Antibody edits against UPF0235 protein IH630_05350

The target was the archaeal UPF0235 protein IH630_05350: MPRARDGYTQPTTGGCLIWIDASPGASKTETTGVNQWRKALQIKIAAQPKEGEANEELVRFISEALSIPRKGIEIVSGHRSSSKVIMVPMTEERVLRIFGE

The starting antibody Fv, numbered sequentially along each chain, was: VH: EVQLQESGPSLVKPSQTLSLTCSVTGDSVTDLVGSWIRKFPGNKLEYMGYITVDGATYYHPSLKSRISITRDTSKNQYYLQLNSVTTEDTATYYCASNNGSVWGAGTTVTVSS VL: DIVLTQSPATLSVTPGDSVSLSCRASQSVGSIIHWYQQKSHESPRLLIKYAKTLESGIPSRFSGSGSGTDFTLSINSVETEDFGMYFCQQNLSAPLTFGGGTKLEIK

Folding the sequences together gives this model.
């Protein structure tokens, strides 16, 4: 995948791409900042790194944070990697308002 | 189960405005992305634009001066308005949701005097 | 604009053959490419999203591969209902673009 054009997001058809560095095995799922060099939103994941569990928890977290249905969130790349790209059906502007720059 | 159905005129005269409606059932337009796509004679597809869940719009640059995509959340409908049509706007028009996961049946619009 | 070039323009086959359809992007789209089927007198139907992910309800004889600029839709053992037009579409960058299509027809 190409890197995000600016920050950790990029507009796409019907929504926004979000570059994420995910860290499984945390006690609580939360954002921990933006890595400006990697151009990624850093998120600790309250799930084990077992395949599927961390991805499900990430989707749950994003769904709640953005107030959008889980079915509208798609993992575009990085299903088995800490470096992930997701698509959300929401403008880049609203994503940045919620998760910050 | 999301379903979409286009409605509107099949014949429009040059210089007039083409207005189409997309009726949505099975989900709310506030939870969907609404898109308009057209297929020209000769099987060329053009992505005309879309409206996001938070109501922002995107339009193809070649259409930006004459296109409008809107929605009515109480009627659960999307609308396409294309001003100043020419014979080159003759096409089958589709509405679609969620980046093409669901399509309407399409409506053929001919622009002719 | 990102141009998608599909080849071949027409592919004539006998039911039971396995085929591959090509889509090449003028610049990298990562994996953000979708494949549609359109049969005569029908709406387009999403087959594959994000280069490789089979849409729900699509037969497993369809598969997608590739990343970056070169993408392939494969149909293992073509069935009579598979004849029609196939389009790729990139979703990475506006303006959103479709390929010119490949017609799959009976030999």

Every structure and every effect on binding here was a computational prediction, and none was measured.

1. The first mutant changed heavy-chain V to L at position 53, in CDR-H2, where the valine rested against target P89. Predicted affinity was higher, and this mutant became the incumbent, the design to beat. The leucine kept P89 and also reached target I68, P69 and M90. Its extra length probably let it cover more of this nonpolar patch.

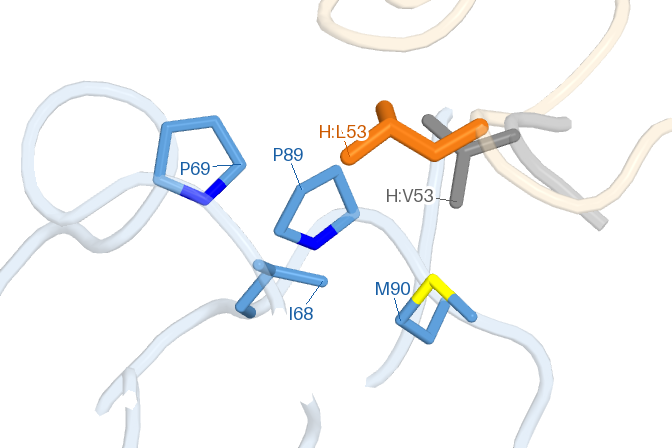
Heavy-chain V to L at position 53 near target I68, P69, P89 and M90, with the old side chain gray, the new one orange and target residues blue. Dashes in these pictures mark polar contacts in a single prediction; only those that persist from model to model count as bonds in the text.

2. Next came light-chain L to A at position 96, in CDR-L3, where the leucine touched target T13. The result was a predicted gain, and the edit was carried forward. Alanine still touched T13 and added a hydrogen bond to it from its own backbone. A smaller side chain may have let the two loops settle closer together.

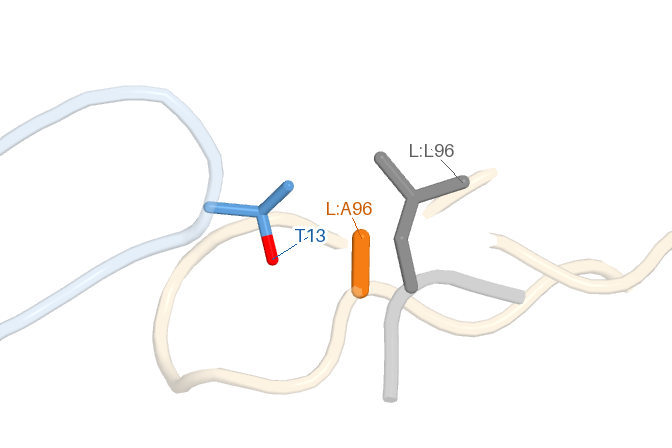
Light-chain L to A at position 96, beside target T13.

3. Three light-chain edits came together: N to T at position 91, L to Y at position 92 and A to L at position 96. N91 had hydrogen-bonded to target T12 and T13, L92 had contacted target P2 and Q10, and A96 had bonded to target T13. Predicted affinity was far lower, so the incumbent stayed. T91 bonded only through its backbone, Y92 merely grazed the target, and L96 lacked alanine's backbone bond. Undoing the previous gain probably contributed, though the edits could not be weighed separately.

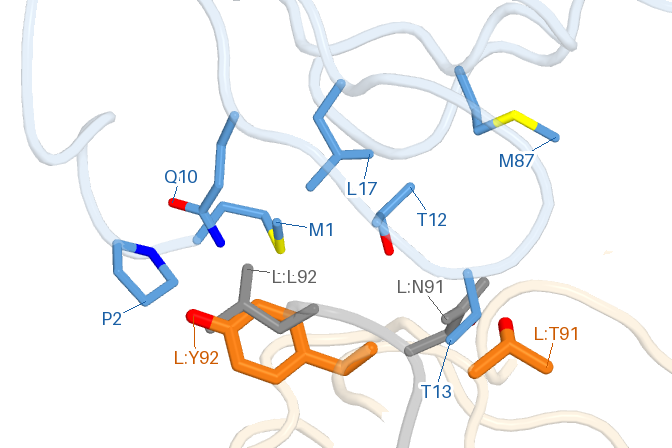
Light-chain L to Y at position 92 and N to T at position 91, near target P2, Q10, T12 and T13.

4. This mutant combined heavy-chain V to L at position 33 with light-chain K to R at position 49 and A to S at position 96. V33, in CDR-H1, had lain against target G14 and P89, framework K49 had formed a salt bridge with target E74, and A96 had held target T13. It was a poorer predicted binder than the incumbent and was dropped. Each new residue kept its predecessor's contacts, which left the loss unexplained.

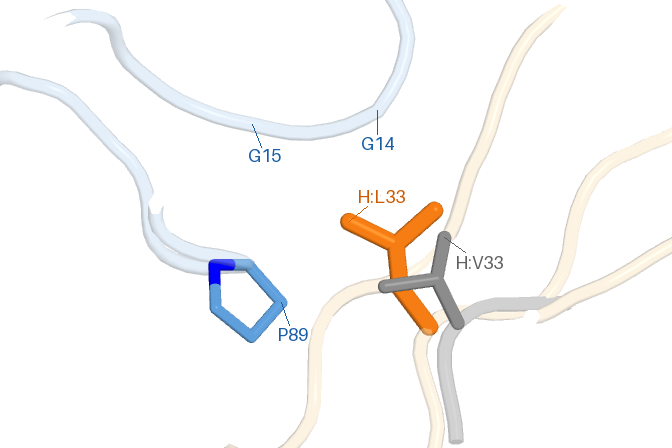
Heavy-chain V to L at position 33, with target G14, G15 and P89.

5. Light-chain S to Y at position 93 replaced a CDR-L3 serine that only brushed target R5, Q10, P11 and T12. Predicted affinity was about the same, and the incumbent remained. The tyrosine did no more than skim Q10, so its ring apparently found little to cover.

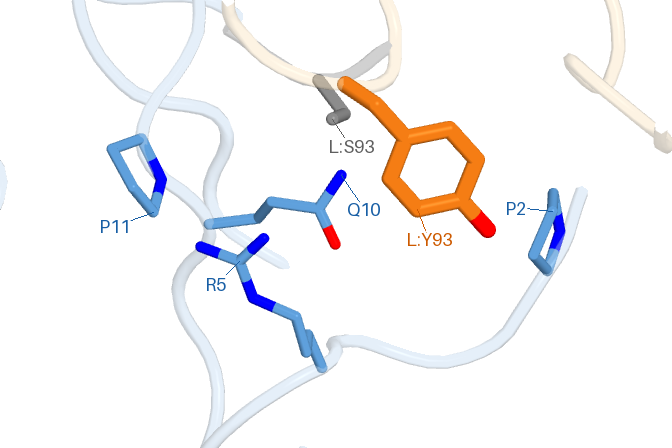
Light-chain S to Y at position 93, with target P2, R5, Q10 and P11.

6. In CDR-L1, light-chain G to L at position 30 put a side chain where glycine had scarcely met target M1 and P2. There was no clear predicted change, and the edit was not kept. The leucine reached target W19, while light-chain I32 lost target M1 and hydrogen bonds around target T12 to G14 rearranged. These gains and losses may have cancelled.

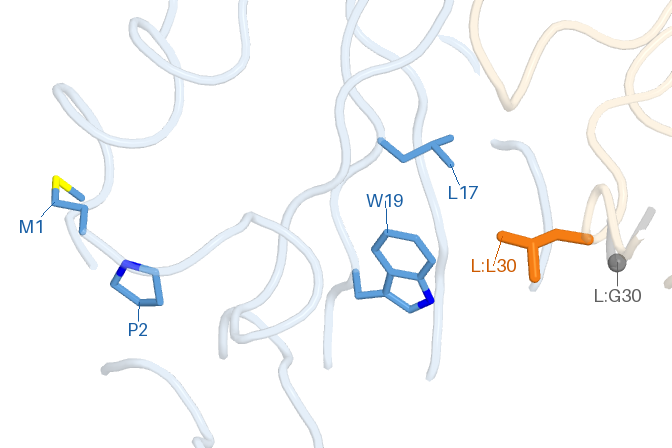
Light-chain G to L at position 30, with target M1, P2, L17 and W19.

7. Heavy-chain Y to E at position 50 and N to S at position 99 came with light-chain G to A at position 30. Y50, in CDR-H2, had bonded to the backbone of target T12 and lain against T13 and G14. N99, in CDR-H3, had bonded to target E74 and touched M87, while G30 had grazed target M1 and P2. A predicted loss followed, leaving the incumbent in place. E50 bonded to the target backbone at G14 instead, S99 lost the E74 bond, and A30 met M1 and P2 more fully. Removing the ring or shortening residue 99 could have been responsible, and CDR-L3 lost hydrogen bonds too.

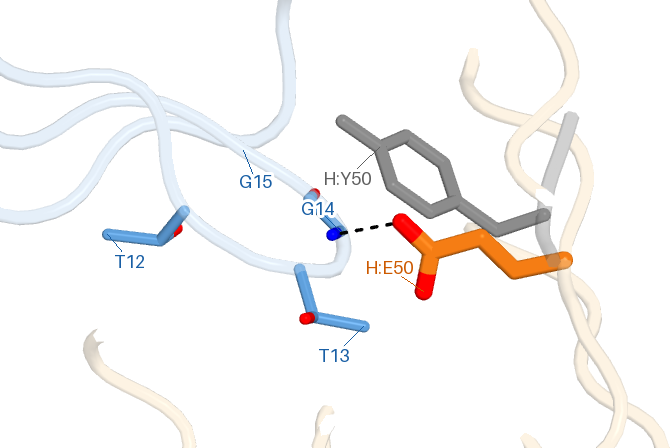
Heavy-chain Y to E at position 50, with target T12, T13, G14 and G15.

8. Heavy-chain D to N at position 27 was joined by light-chain I to L at position 32 and A to G at position 94. D27, in CDR-H1, had made a salt bridge with target K71. I32, in CDR-L1, had touched target M1, L17 and V76, and A94, in CDR-L3, target T12. Predicted affinity stayed roughly level, and none of the edits was retained. N27 had no stable contact, L32 lost V76, and G94 only brushed target T13. The salt bridge therefore seemed dispensable, although a new backbone bond from light-chain N91 to target T13 may have offset some losses.

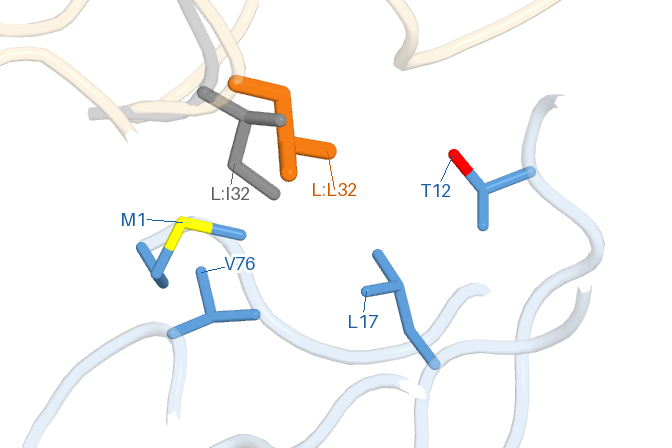
Light-chain I to L at position 32, with target M1, T12, L17 and V76.

9. The light chain then took G to F at position 30, S to L at position 93 and A to L at position 94. G30 had skimmed target M1 and P2, S93 had skimmed the region around target Q10, and A94 had rested on target T12. The mutant was a comparable predicted binder and did not replace the incumbent. F30 reached target V76, S77 and V85, L93 remained peripheral, and L94 covered target T12 and T13. Light-chain N91 lost its side-chain hydrogen bonds, however, so the added bulk may simply have traded one interaction for another.

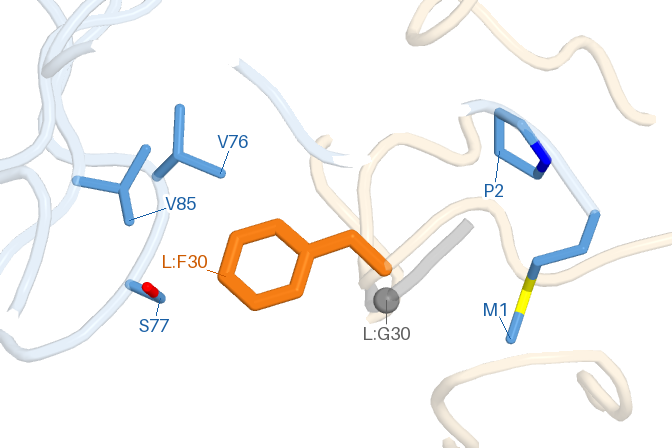
Light-chain G to F at position 30, with target M1, P2, V76, S77 and V85.

10. Heavy-chain A to K at position 56 altered a CDR-H2 residue in faint contact with target T91. Predicted affinity hardly moved, and the incumbent stood. The lysine leaned on T91, but light-chain A94 and the side chain of light-chain N91 lost contacts with target T12. The longer reach appeared to bring no net benefit.

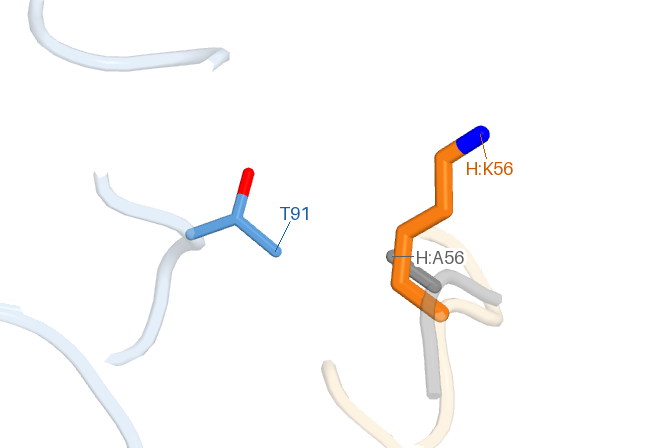
Heavy-chain A to K at position 56, beside target T91.

11. This mutant carried heavy-chain D to N at position 31, L to I at position 53 and A to E at position 56. D31, in CDR-H1, had touched target P69, L53 had nestled among target I68, P89 and M90, and A56 had grazed target T91. Predicted affinity was lower than the incumbent's, and the edits were discarded. N31 and E56 made much the same contacts as before, but I53 kept only P89. Isoleucine branches closer to the backbone than leucine and plausibly fitted the patch less well, though the two charge changes could also have mattered.

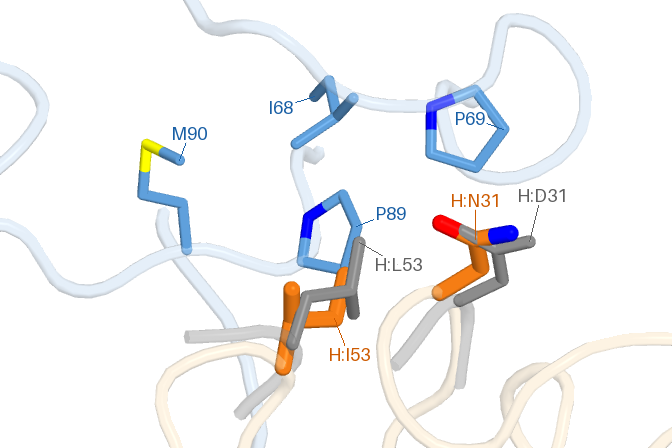
Heavy-chain L to I at position 53 and D to N at position 31, with target I68, P69, P89 and M90.

12. Light-chain A to Q at position 96 replaced the alanine that touched target T13 and bonded to it through the backbone. This gave a predicted loss, so alanine stayed. Glutamine bonded to T13 with its side chain, but light-chain N91, L92 and A94 gave up contacts with target T12 or Q10. As with leucine here, a larger residue probably disturbed the seating of the loop.

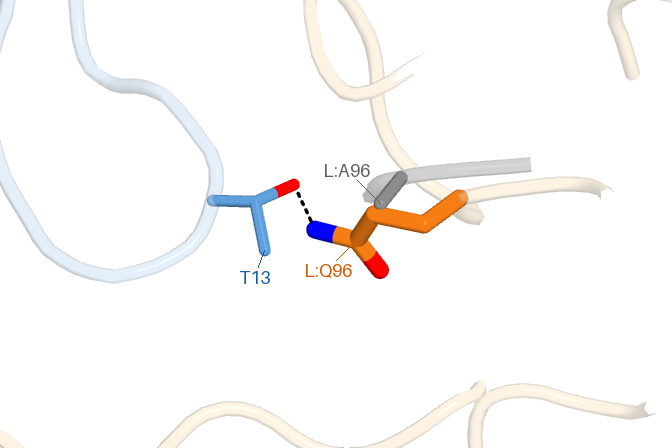
Light-chain A to Q at position 96, beside target T13.

13. Heavy-chain A to G at position 56 accompanied light-chain N to S at position 91 and L to Y at position 92. A56 had brushed target T91, N91 had bonded to target T12 and T13, and L92 had contacted target P2 and Q10. The mutant was a better predicted binder, and all three edits passed into the new incumbent. S91 bonded backbone to backbone with T13, and Y92 spread across target M1, P2, Q10 and L17. G56 stayed marginal, but nearby heavy-chain L53 and D54 gained bonds to the target backbone at P89 and T91. The same tyrosine had made little contact in mutant 3, suggesting that its fit depended on its neighbours.

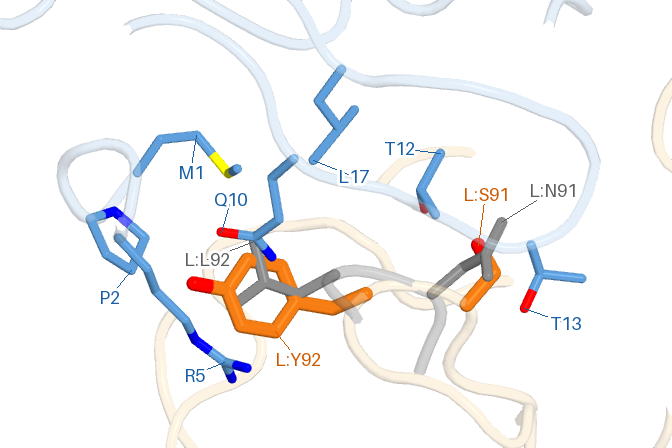
Light-chain L to Y at position 92 and N to S at position 91, with target M1, P2, Q10, T12, T13 and L17.

14. Light-chain S to N at position 91 reversed one of those edits, removing a serine whose backbone bonded to target T12 and T13. Predicted affinity was lower, and serine was retained. Asparagine made side-chain bonds to T13, and other hydrogen bonds appeared along CDR-L3, but the backbone-to-backbone bond with T13 disappeared. This single edit showed that serine contributed in this setting, perhaps because a small residue fitted more easily against the target loop.

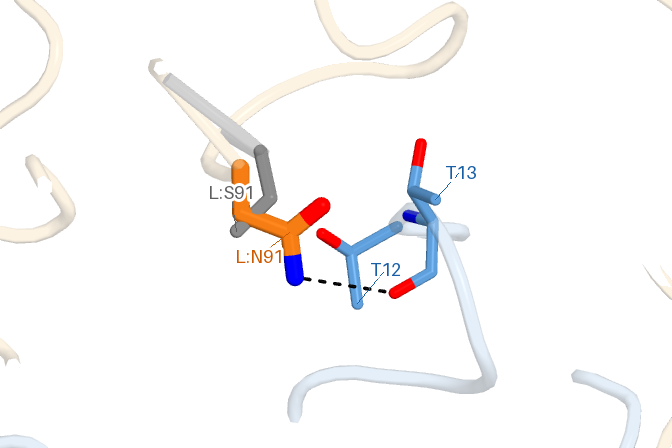
Light-chain S to N at position 91, with target T12 and T13.

15. Heavy-chain Y to R at position 50 and D to E at position 54 were combined with light-chain I to R at position 32. Y50 had lined target T12 to G14, D54 had bonded to target T91 and touched M90 and R94, and I32 had covered target M1, L17 and V76. The predicted loss was large, and the incumbent held. The antibody was modelled in a different pose, with R50 just reaching target G100 and E101, E54 bonding to target T31, and R32 engaging target D6, T9 and E101. Long, charged side chains probably could not substitute for the aromatic and aliphatic ones, although no edit was tested alone.

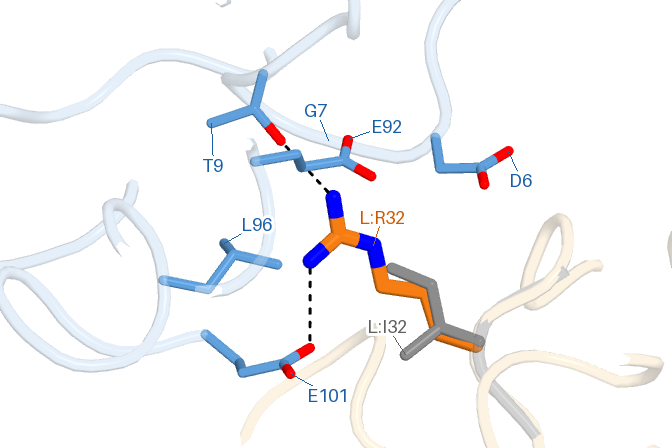
Light-chain I to R at position 32, with the old binder laid onto the new pose near target D6, T9 and E101.

16. Light-chain S to Y at position 91 again replaced the serine that sat against target T13 and bonded to T12 and T13 through its backbone. The mutant was a poorer predicted binder and was set aside. Tyrosine preserved those contacts and CDR-L3 gained backbone bonds, but heavy-chain N99 lost its bond to target E74. Since the backbone pairing with T13 survived, size seemed the likelier common reason why both tyrosine and asparagine trailed serine.

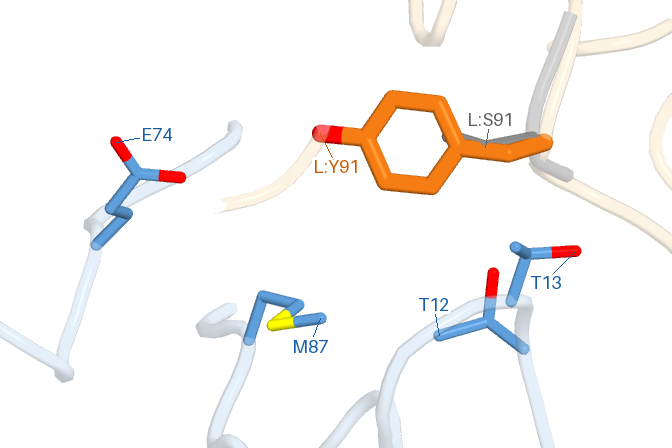
Light-chain S to Y at position 91, with target T12, T13, E74 and M87.

The best design overall was mutant 13, with a confidently modelled interface and far higher predicted affinity than the start. It carried heavy-chain L53 and G56 and light-chain S91, Y92 and A96: VH: EVQLQESGPSLVKPSQTLSLTCSVTGDSVTDLVGSWIRKFPGNKLEYMGYITLDGGTYYHPSLKSRISITRDTSKNQYYLQLNSVTTEDTATYYCASNNGSVWGAGTTVTVSS VL: DIVLTQSPATLSVTPGDSVSLSCRASQSVGSIIHWYQQKSHESPRLLIKYAKTLESGIPSRFSGSGSGTDFTLSINSVETEDFGMYFCQQSYSAPATFGGGTKLEIK

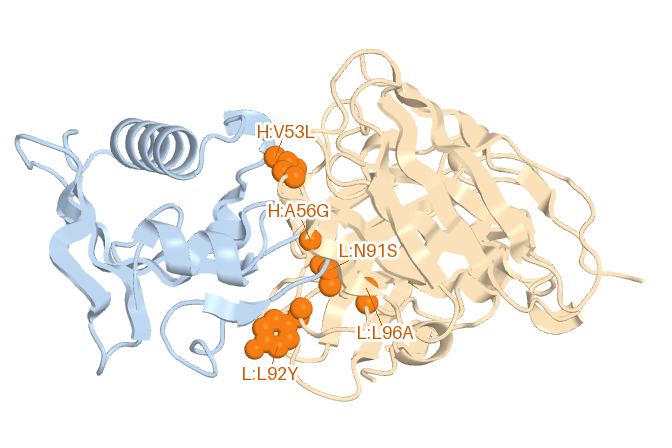
The whole final complex, with the target pale blue, the binder pale orange and side chains that differ from the start as orange spheres.

The predictions favored a close fit around the target loop from T12 to G14. Heavy-chain Y47 and Y50 supplied aromatic surface there, alongside heavy-chain V33, while light-chain positions 91 and 96 did best with small residues, serine and alanine. On the target patch of I68, P89 and M90, they favored leucine at heavy-chain position 53, with neighbouring D54 hydrogen-bonding to target T91. Light-chain I32 and Y92 covered the nonpolar surface around target M1 and L17, though the tyrosine's own share was never isolated. Target E74 was met by a positive charge from light-chain K49 and by hydrogen bonds from light-chain Y50 and heavy-chain N99.

The predictions argued against larger residues at light-chain positions 91 and 96 and, from combined edits only, against charges at heavy-chain position 50 or light-chain position 32. Extra bulk at light-chain positions 30, 93 and 94 or heavy-chain position 56 brought no predicted gain. Added hydrogen bonds alone were a poor guide, and what the predictions appeared to reward was a side chain sized to the space available.